The target is a CheW-like domain-containing protein from Gammaproteobacteria.

Target sequence: MQQLTSDQQTKEALPCLLIPMQGGRIVLPNVTMAELIPFQAPQPTSAQAQWILGSIEWRGTMIPVISYEAFCDQRSGPQGQDLRVAVVNAPNGESGGLRFFGLVTQGIPSLIKLEEAAIKENQNSNLLKGQKMAVTLETGHAVIPDLDMIEQAILAEKWQ

Starting minibinder: MKKLTKKQISSLIFQSLPEQGVKAYKTLKKSMPNVKVGKKKFRVENPDGTIKEYTVPYLPDLFQ

Backbone model:
Amino acid sequence: MQQLTSDQQTKEALPCLLIPMQGGRIVLPNVTMAELIPFQAPQPTSAQAQWILGSIEWRGTMIPVISYEAFCDQRSGPQGQDLRVAVVNAPNGESGGLRFFGLVTQGIPSLIKLEEAAIKENQNSNLLKGQKMAVTLETGHAVIPDLDMIEQAILAEKWQ
Amino acid sequence: MKKLTKKQISSLIFQSLPEQGVKAYKTLKKSMPNVKVGKKKFRVENPDGTIKEYTVPYLPDLFQ
């Protein structure tokens, strides 16, 4: 017996992370972060891009660590206290090349459950490099980062 | 230009999160095939009125 159904509810909420950054918060699905680890000073690499801070060893492999704010060409205040590294599942890591990269955070991400109706475009923002969309949530502004752009930019560098 | 409804605008903005989640899951599954994930289905209306459906994985106990 073959049945087609269209009865899925549209009010489901997606578990997301609000990740604190120097320039404001970014929002991502929670599956995007493989692990949150304490900040460790990255090792130097041959990469010339200043937004690649270096590399760290994570679970037996070296991964690149980046400053999202520097990638976006934002001015950052002094690097503060409570830094973490959010290890991200790279969006095209299934096909090889780069499976993980670290984002330096300004603290611990918050867990939220985001409904479609609770997200609005922040039309008063001009998008910078690495920002896919500026949004307004119930708790304030956030940015959806362009992880594909970041991944491709890392792959263009000699970060190992 | 035709003005979009509030629901259409929210759907357009929201779509990028499910899309990124599906990509991240493919990476996660290849690297950690035994990780436990939940799955949710979302139906998102495009500006032209067509419906796009996403099955989006999530981590039920992340950072407990």

All structures and binding effects described here are computed predictions, and none has been measured.

## Ser16→Thr

Applied to the starting binder, Ser16→Thr is predicted to benefit binding. In the binder's helix, Ser16 touches target Lys132; threonine also reaches Ile144, plausibly through its extra methyl group. Binder Leu12, Ile13 and Leu17 gain nonpolar contacts, while Ser10 and Ser11 lose hydrogen bonds. This variant becomes the parent.

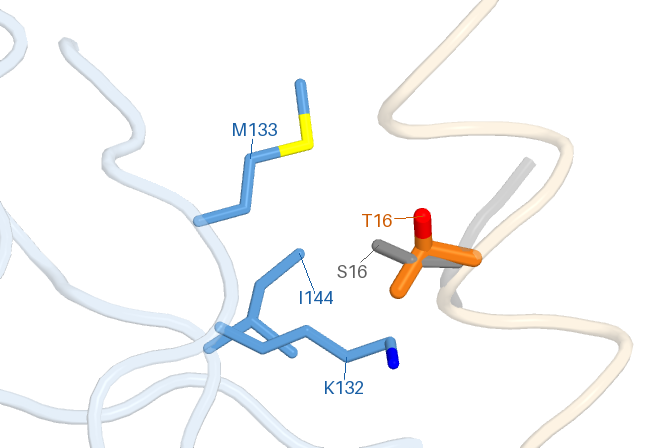
Ser16→Thr near target Lys132, Met133 and Ile144, with the old side chain gray, the new one orange and target residues blue. The close-ups each come from a single predicted structure, whose polar contacts are dashed; the description keeps to bonds found in a majority of the models.

## Phe14→Tyr

With Phe14→Tyr introduced, predicted affinity falls. The helix residue Phe14 lies against target Leu14, Leu114, Glu115, Glu116 and Ile119, whereas tyrosine keeps only the glutamates. The added hydroxyl may be hard to accommodate among the nonpolar side chains unless it finds a hydrogen-bond partner. The parent keeps Phe14.

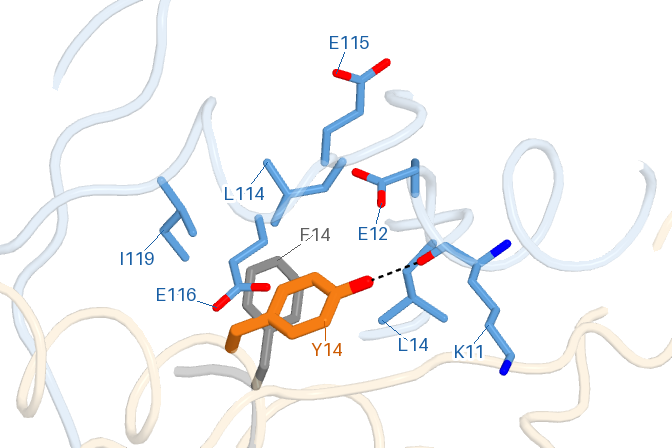
Phe14→Tyr among target Leu14, Leu114, Glu115, Glu116 and Ile119.

## Lys7→Leu

Predicted affinity for the Lys7→Leu variant stays about the same. Lys7, early in the binder's helix, has no lasting contact with the target, and leucine only grazes target Glu116. The position appears peripheral, and the mutation is not kept.

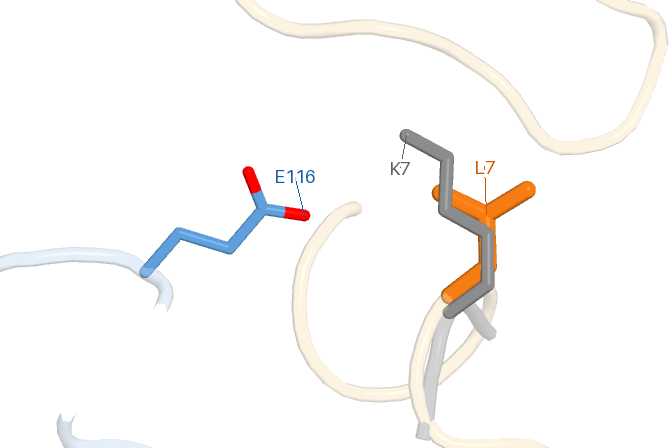
Lys7→Leu beside target Glu116.

## Leu12→Trp/Leu28→Ile

The Leu12→Trp/Leu28→Ile variant is predicted to bind far worse, with no reliable placement on the target. In the parent's helix, Leu12 rests on target Met133 and Leu28 on Asn89. Tryptophan's bulk or isoleucine's branching near the backbone could disturb the fit, but the effects cannot be separated. Both leucines stay.

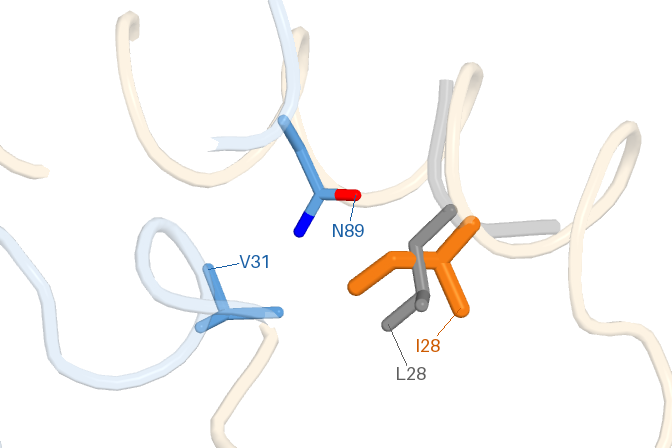
Leu28→Ile near target Val31 and Asn89.

## Leu4→Ala

Judged against the parent, the Leu4→Ala variant's predicted hold is far looser, and its binding position is uncertain. Leu4 precedes the binder's helix and only brushes target Glu121, so its contacts do not explain the loss. It may support the binder's own structure, and it is retained.

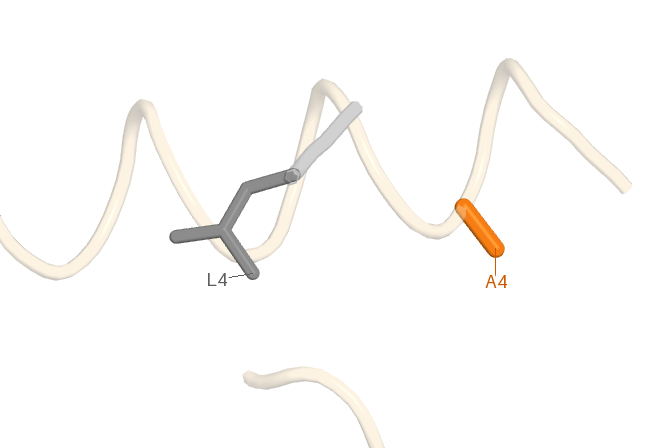
Leu4→Ala, with the variant overlaid on the parent's pose and no target residue close enough to draw.

## Leu62→Tyr

The computed verdict on Leu62→Tyr is inconsequential. In the binder's tail, Leu62 sits against target Leu17, Asn30 and Leu111, while tyrosine merely skims Met33, Ala34 and Glu35. Giving up those contacts at little cost suggests a tolerant position. The parent is unchanged.

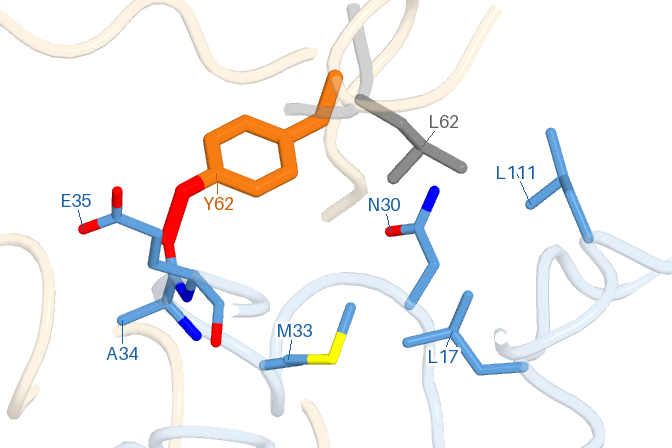
Leu62→Tyr near target Leu17, Asn30, Met33, Ala34, Glu35 and Leu111.

## Leu4→His/Phe42→Ser/Tyr58→Lys

Leu4→His/Phe42→Ser/Tyr58→Lys is predicted to be highly detrimental, leaving no trustworthy model of the complex. In the parent's strands, Phe42 covers target Glu12 and Ala13, and Tyr58 lies on Pro15. The variant removes both rings and also replaces Leu4, already seen to be sensitive, so any of the changes could be responsible. None is kept.

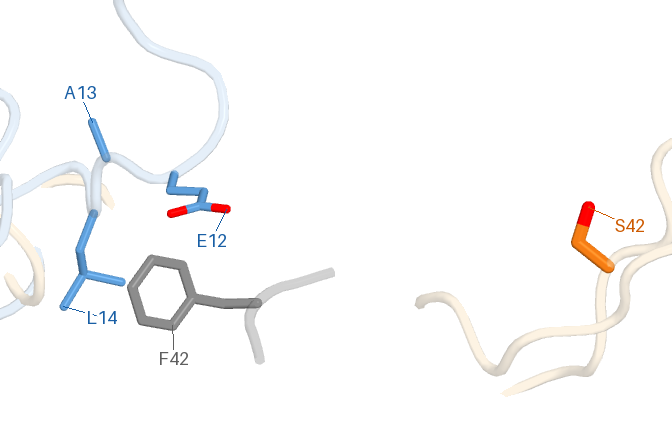
Phe42→Ser near target Glu12, Ala13 and Leu14, with the variant overlaid on the parent's pose.

## Leu17→Val

With Leu17→Val, predicted affinity drops sharply and no dependable binding mode emerges. Binder Leu17 extends from the helix into a nonpolar patch of target Leu14, Val27, Leu28, Pro29 and Ile144. Valine is shorter and branches next to the backbone, a shape that probably fills this site poorly. Leu17 stays.

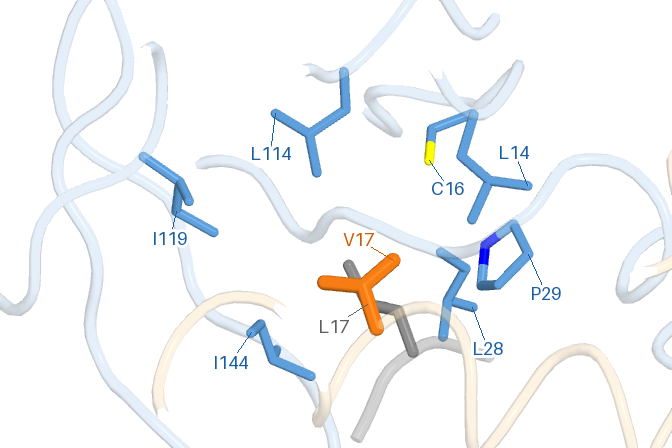
Leu17→Val among target Leu14, Leu28, Pro29 and Ile144.

## Ser31→Tyr

Predicted affinity for the Ser31→Tyr variant goes up. At the end of the binder's helix, serine touches only target Phe100. Tyrosine spreads over Gly93, Arg99 and Phe100 and hydrogen-bonds to the Gly93 backbone, so a large ring with a polar tip seems to suit this partly polar surface. Binder Ala24 also gains a backbone hydrogen bond to target Asn89. This is the new parent.

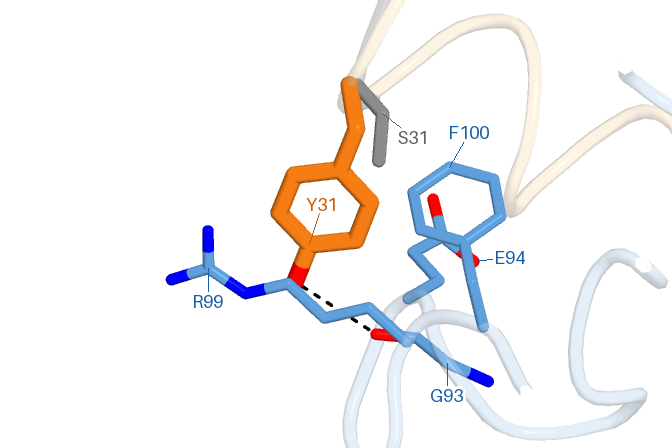
Ser31→Tyr beside target Gly93, Glu94, Arg99 and Phe100.

## Met32→Leu

The Met32→Leu variant is expected to bind much like the parent. Just past the binder's helix, Met32 touches target Trp58, Arg59 and Phe100. Leucine misses Trp58, and binder Ala24 loses its new hydrogen bond, but the remaining packing apparently suffices. Met32 is retained.

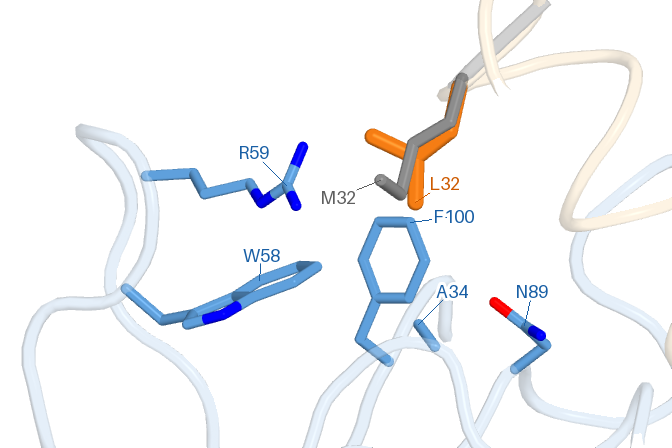
Met32→Leu near target Trp58, Arg59 and Phe100.

## Pro57→Ala

Against the parent, the Pro57→Ala variant's predicted hold is firmer. Both residues touch target Val31 from the binder's second strand. Binder Phe63 gains contact with target Leu17, while Leu62 loses Leu111 and Ala24 loses its bond to Asn89. These exchanges do not clearly explain the gain, though removing proline may relax the strand. Ala57 is carried forward.

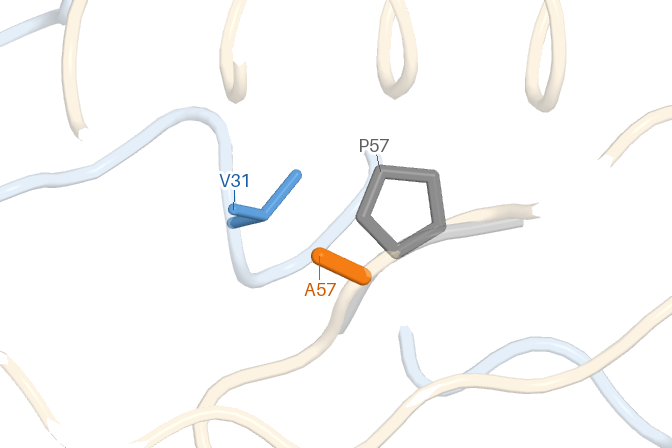
Pro57→Ala beside target Val31.

## Gly21→Thr/Gly38→Lys/Leu59→Asp

The computed verdict on Gly21→Thr/Gly38→Lys/Leu59→Asp is strongly detrimental, and the complex cannot be modelled with confidence. In the parent, Gly21 in the helix grazes target Pro29 and Val31, Gly38 in the first strand makes no stable contact, and the Leu59 backbone hydrogen-bonds to target Asn30. Threonine might crowd the helix against the target, but no mutation is isolated. All are discarded.

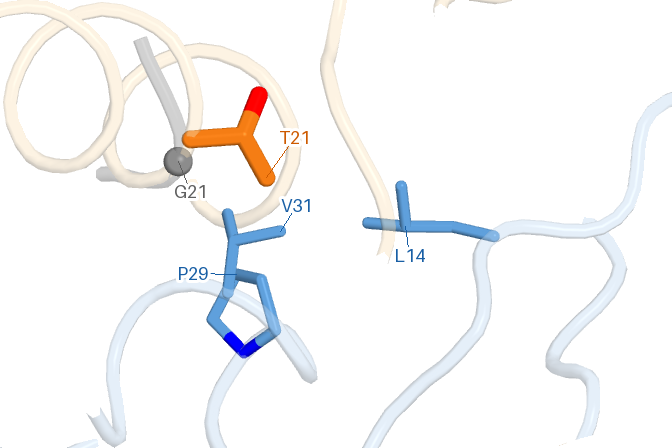
Gly21→Thr near target Leu14, Pro29 and Val31.

## Phe42→Arg

Applied to the parent, Phe42→Arg is predicted to harm binding severely. The ring on the binder's first strand covers target Glu12, Ala13 and Leu14; arginine offers only a hydrogen bond to the Glu12 backbone. Binder Pro18, Gln20 and Tyr25 lose contacts too. A flexible, charged chain seems a poor substitute for a flat packing surface, and Phe42 stays.

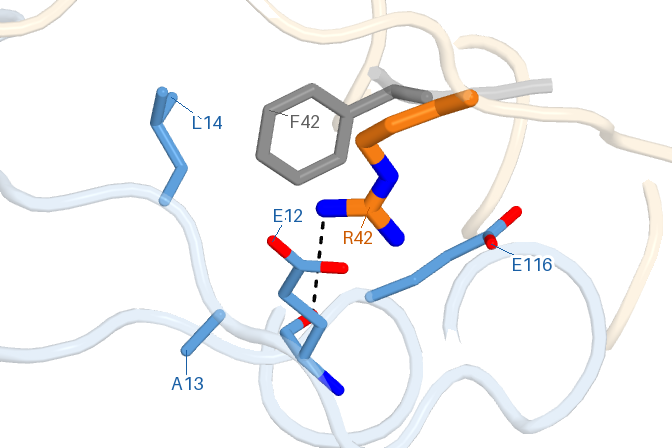
Phe42→Arg beside target Glu12, Ala13, Leu14 and Glu116.

## Thr16→Glu/Leu59→Asn/Phe63→Leu

With Thr16→Glu/Leu59→Asn/Phe63→Leu introduced, predicted affinity rises. Binder Glu16 keeps threonine's contacts, adds target Met133 and forms a salt bridge with Lys132. Asn59 preserves the backbone hydrogen bond to target Asn30. In the tail, Leu63 still touches target Met33, Leu36, Pro109 and Leu111 but gives up Leu17 and Ile108. The charge pair is a plausible contributor, though it is not tested alone. All three mutations enter the parent.

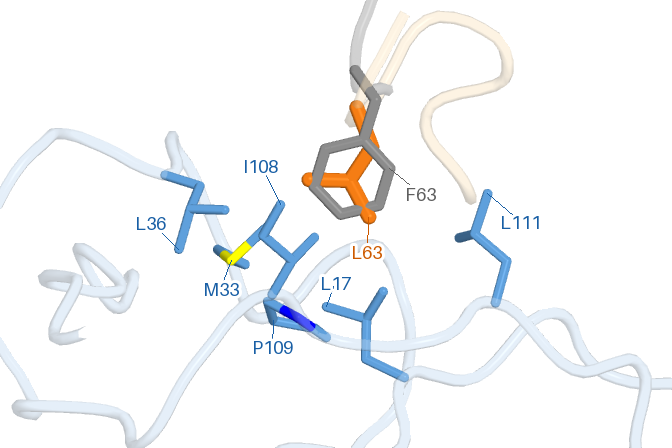
Phe63→Leu among target Leu17, Met33, Leu36, Ile108, Pro109 and Leu111.

## Leu17→Ile

Predicted affinity for the Leu17→Ile variant goes down steeply. Binder Leu17 nestles against target Leu28, Pro29 and Ile144, but isoleucine holds no consistent contact. The binder shifts, and its Phe14 and Pro18 come away from target Leu14. Isoleucine matches leucine in size yet branches like valine, which points to shape as the problem. Leu17 is retained.

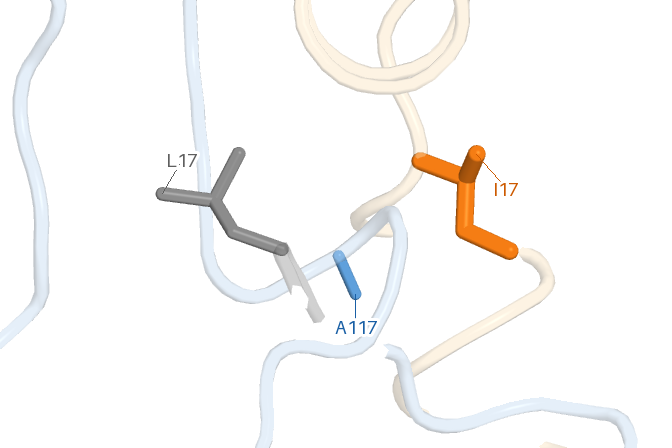
Leu17→Ile near target Ala117, with the parent overlaid on the new pose.

## Pro18→Leu/Leu62→Ile

The Pro18→Leu/Leu62→Ile variant is predicted to bind better. Binder Leu18 touches target Leu14 as proline does, and Ile62 keeps target Asn30 and Met33 while losing Leu17. Elsewhere, binder Ile13 gains target Val135 and binder Leu17 loses target Leu28. The contacts offer no clear explanation; replacing a mid-helix proline may steady the helix, but neither mutation is isolated. Both are carried forward.

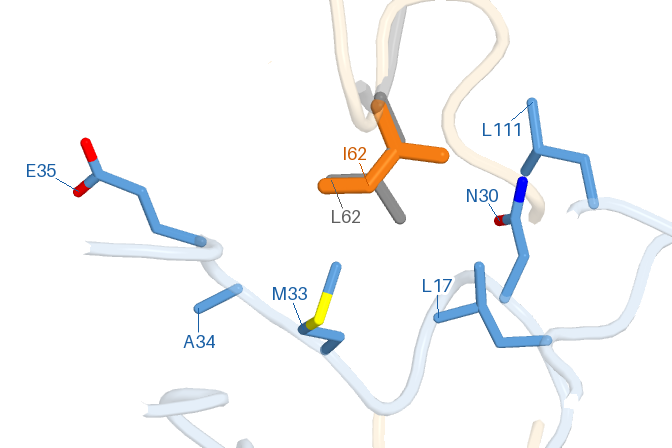
Leu62→Ile near target Leu17, Asn30 and Met33.

## Phe14→Tyr/Lys23→His/Leu63→Ile

Compared with the parent, the Phe14→Tyr/Lys23→His/Leu63→Ile variant's predicted hold is about as firm. Binder Tyr14 loses target Ile119 but here hydrogen-bonds to the backbones of Leu14 and Leu114, which may offset the cost of its hydroxyl. His23 keeps target Pro91 without lysine's salt bridge to Asp148, and Ile63 trades target Leu36 and Leu111 for Leu17. Gains and losses may cancel, and the parent stands.

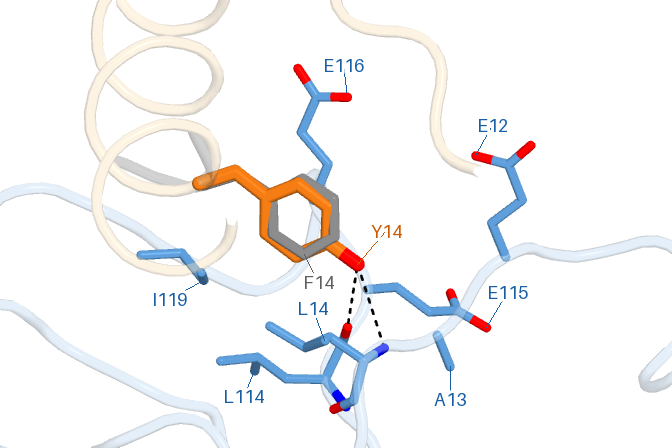
Phe14→Tyr near target Leu14, Leu114, Glu115, Glu116 and Ile119.

## Phe14→Tyr/Tyr58→Lys

The computed verdict on Phe14→Tyr/Tyr58→Lys is highly detrimental. The binder shifts, and its Tyr14 now reaches target Lys11 and hydrogen-bonds to the Glu12 backbone. Lys58 loses the ring's contact with target Pro15 and only brushes Asn30, while binder Lys40 and Phe42 part from target Ala13. Both variants containing Lys58 fare badly, which makes it a suspect, but Tyr14 can also be costly. Neither mutation is kept.

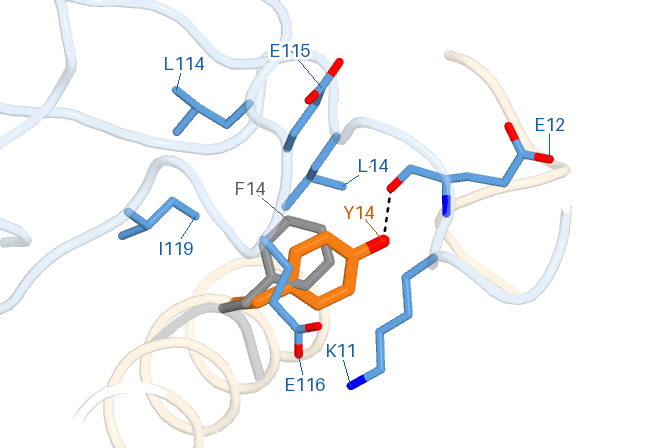
Phe14→Tyr near target Lys11, Glu12, Leu14, Glu116 and Ile119.

## Glu16→Asp/Phe42→Tyr/Ala57→Val

Glu16→Asp/Phe42→Tyr/Ala57→Val is predicted to be roughly neutral for binding. The shorter binder Asp16 keeps the salt bridge to target Lys132 but loses Met133 and Ile144. Tyr42 preserves the ring's packing and adds a hydrogen bond to the target's Ala13 backbone, and Val57 sits more fully on target Val31. These changes may balance, and the parent is retained.

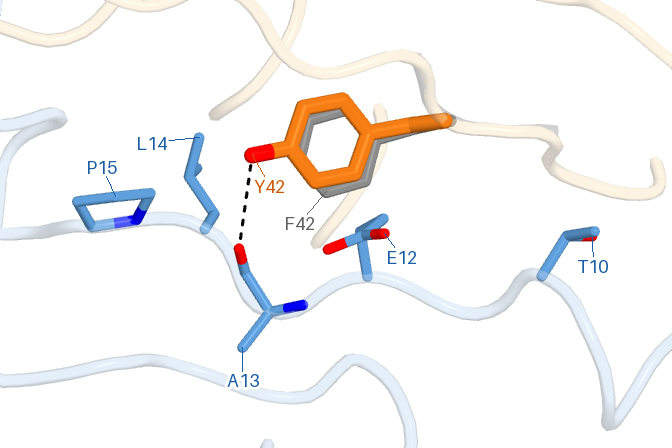
Phe42→Tyr beside target Glu12, Ala13, Leu14 and Pro15.

## What the predictions favor

The best design is the parent formed by Pro18→Leu/Leu62→Ile. Relative to the start, it carries Ser16→Glu/Pro18→Leu/Ser31→Tyr/Pro57→Ala/Leu59→Asn/Leu62→Ile/Phe63→Leu. It is predicted to bind far better, with a confidently modelled interface.

Final sequence: MKKLTKKQISSLIFQELLEQGVKAYKTLKKYMPNVKVGKKKFRVENPDGTIKEYTVAYNPDILQ

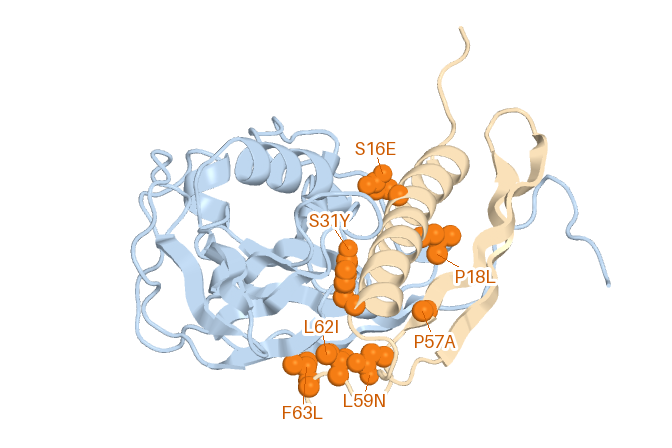
The final complex, with the target pale blue, the binder pale orange and side chains that differ from the start as orange spheres.

The binder's helix carries most of the interface. The predictions favor leucine at binder position 17, against target Pro29 and Ile144, and phenylalanine at 14, against target Leu14 and Ile119; tyrosine there is at best tolerated in combination. Position 16 seems to benefit from reaching target Ile144, and glutamate also pairs with Lys132. At 31, tyrosine is favored for covering target Arg99 and Phe100 while bonding to the Gly93 backbone.

On the strands, the predictions favor an aromatic ring at binder position 42, over target Glu12 to Leu14, and less certainly at 58, over Pro15. Alanine is preferred to proline at 57, and the best design also drops the proline at 18. Binder positions 7, 32 and 62 tolerate the substitutions tried, and the contact from 59 runs through its backbone.

The clearest things to avoid in the binder are valine or isoleucine at 17, arginine at 42 and alanine at 4, despite that position's slight contact with the target. Lysine at 58 and changes to Leu12, Gly21, Leu28 or Gly38 also warrant caution, although their predicted losses come only from combined mutations.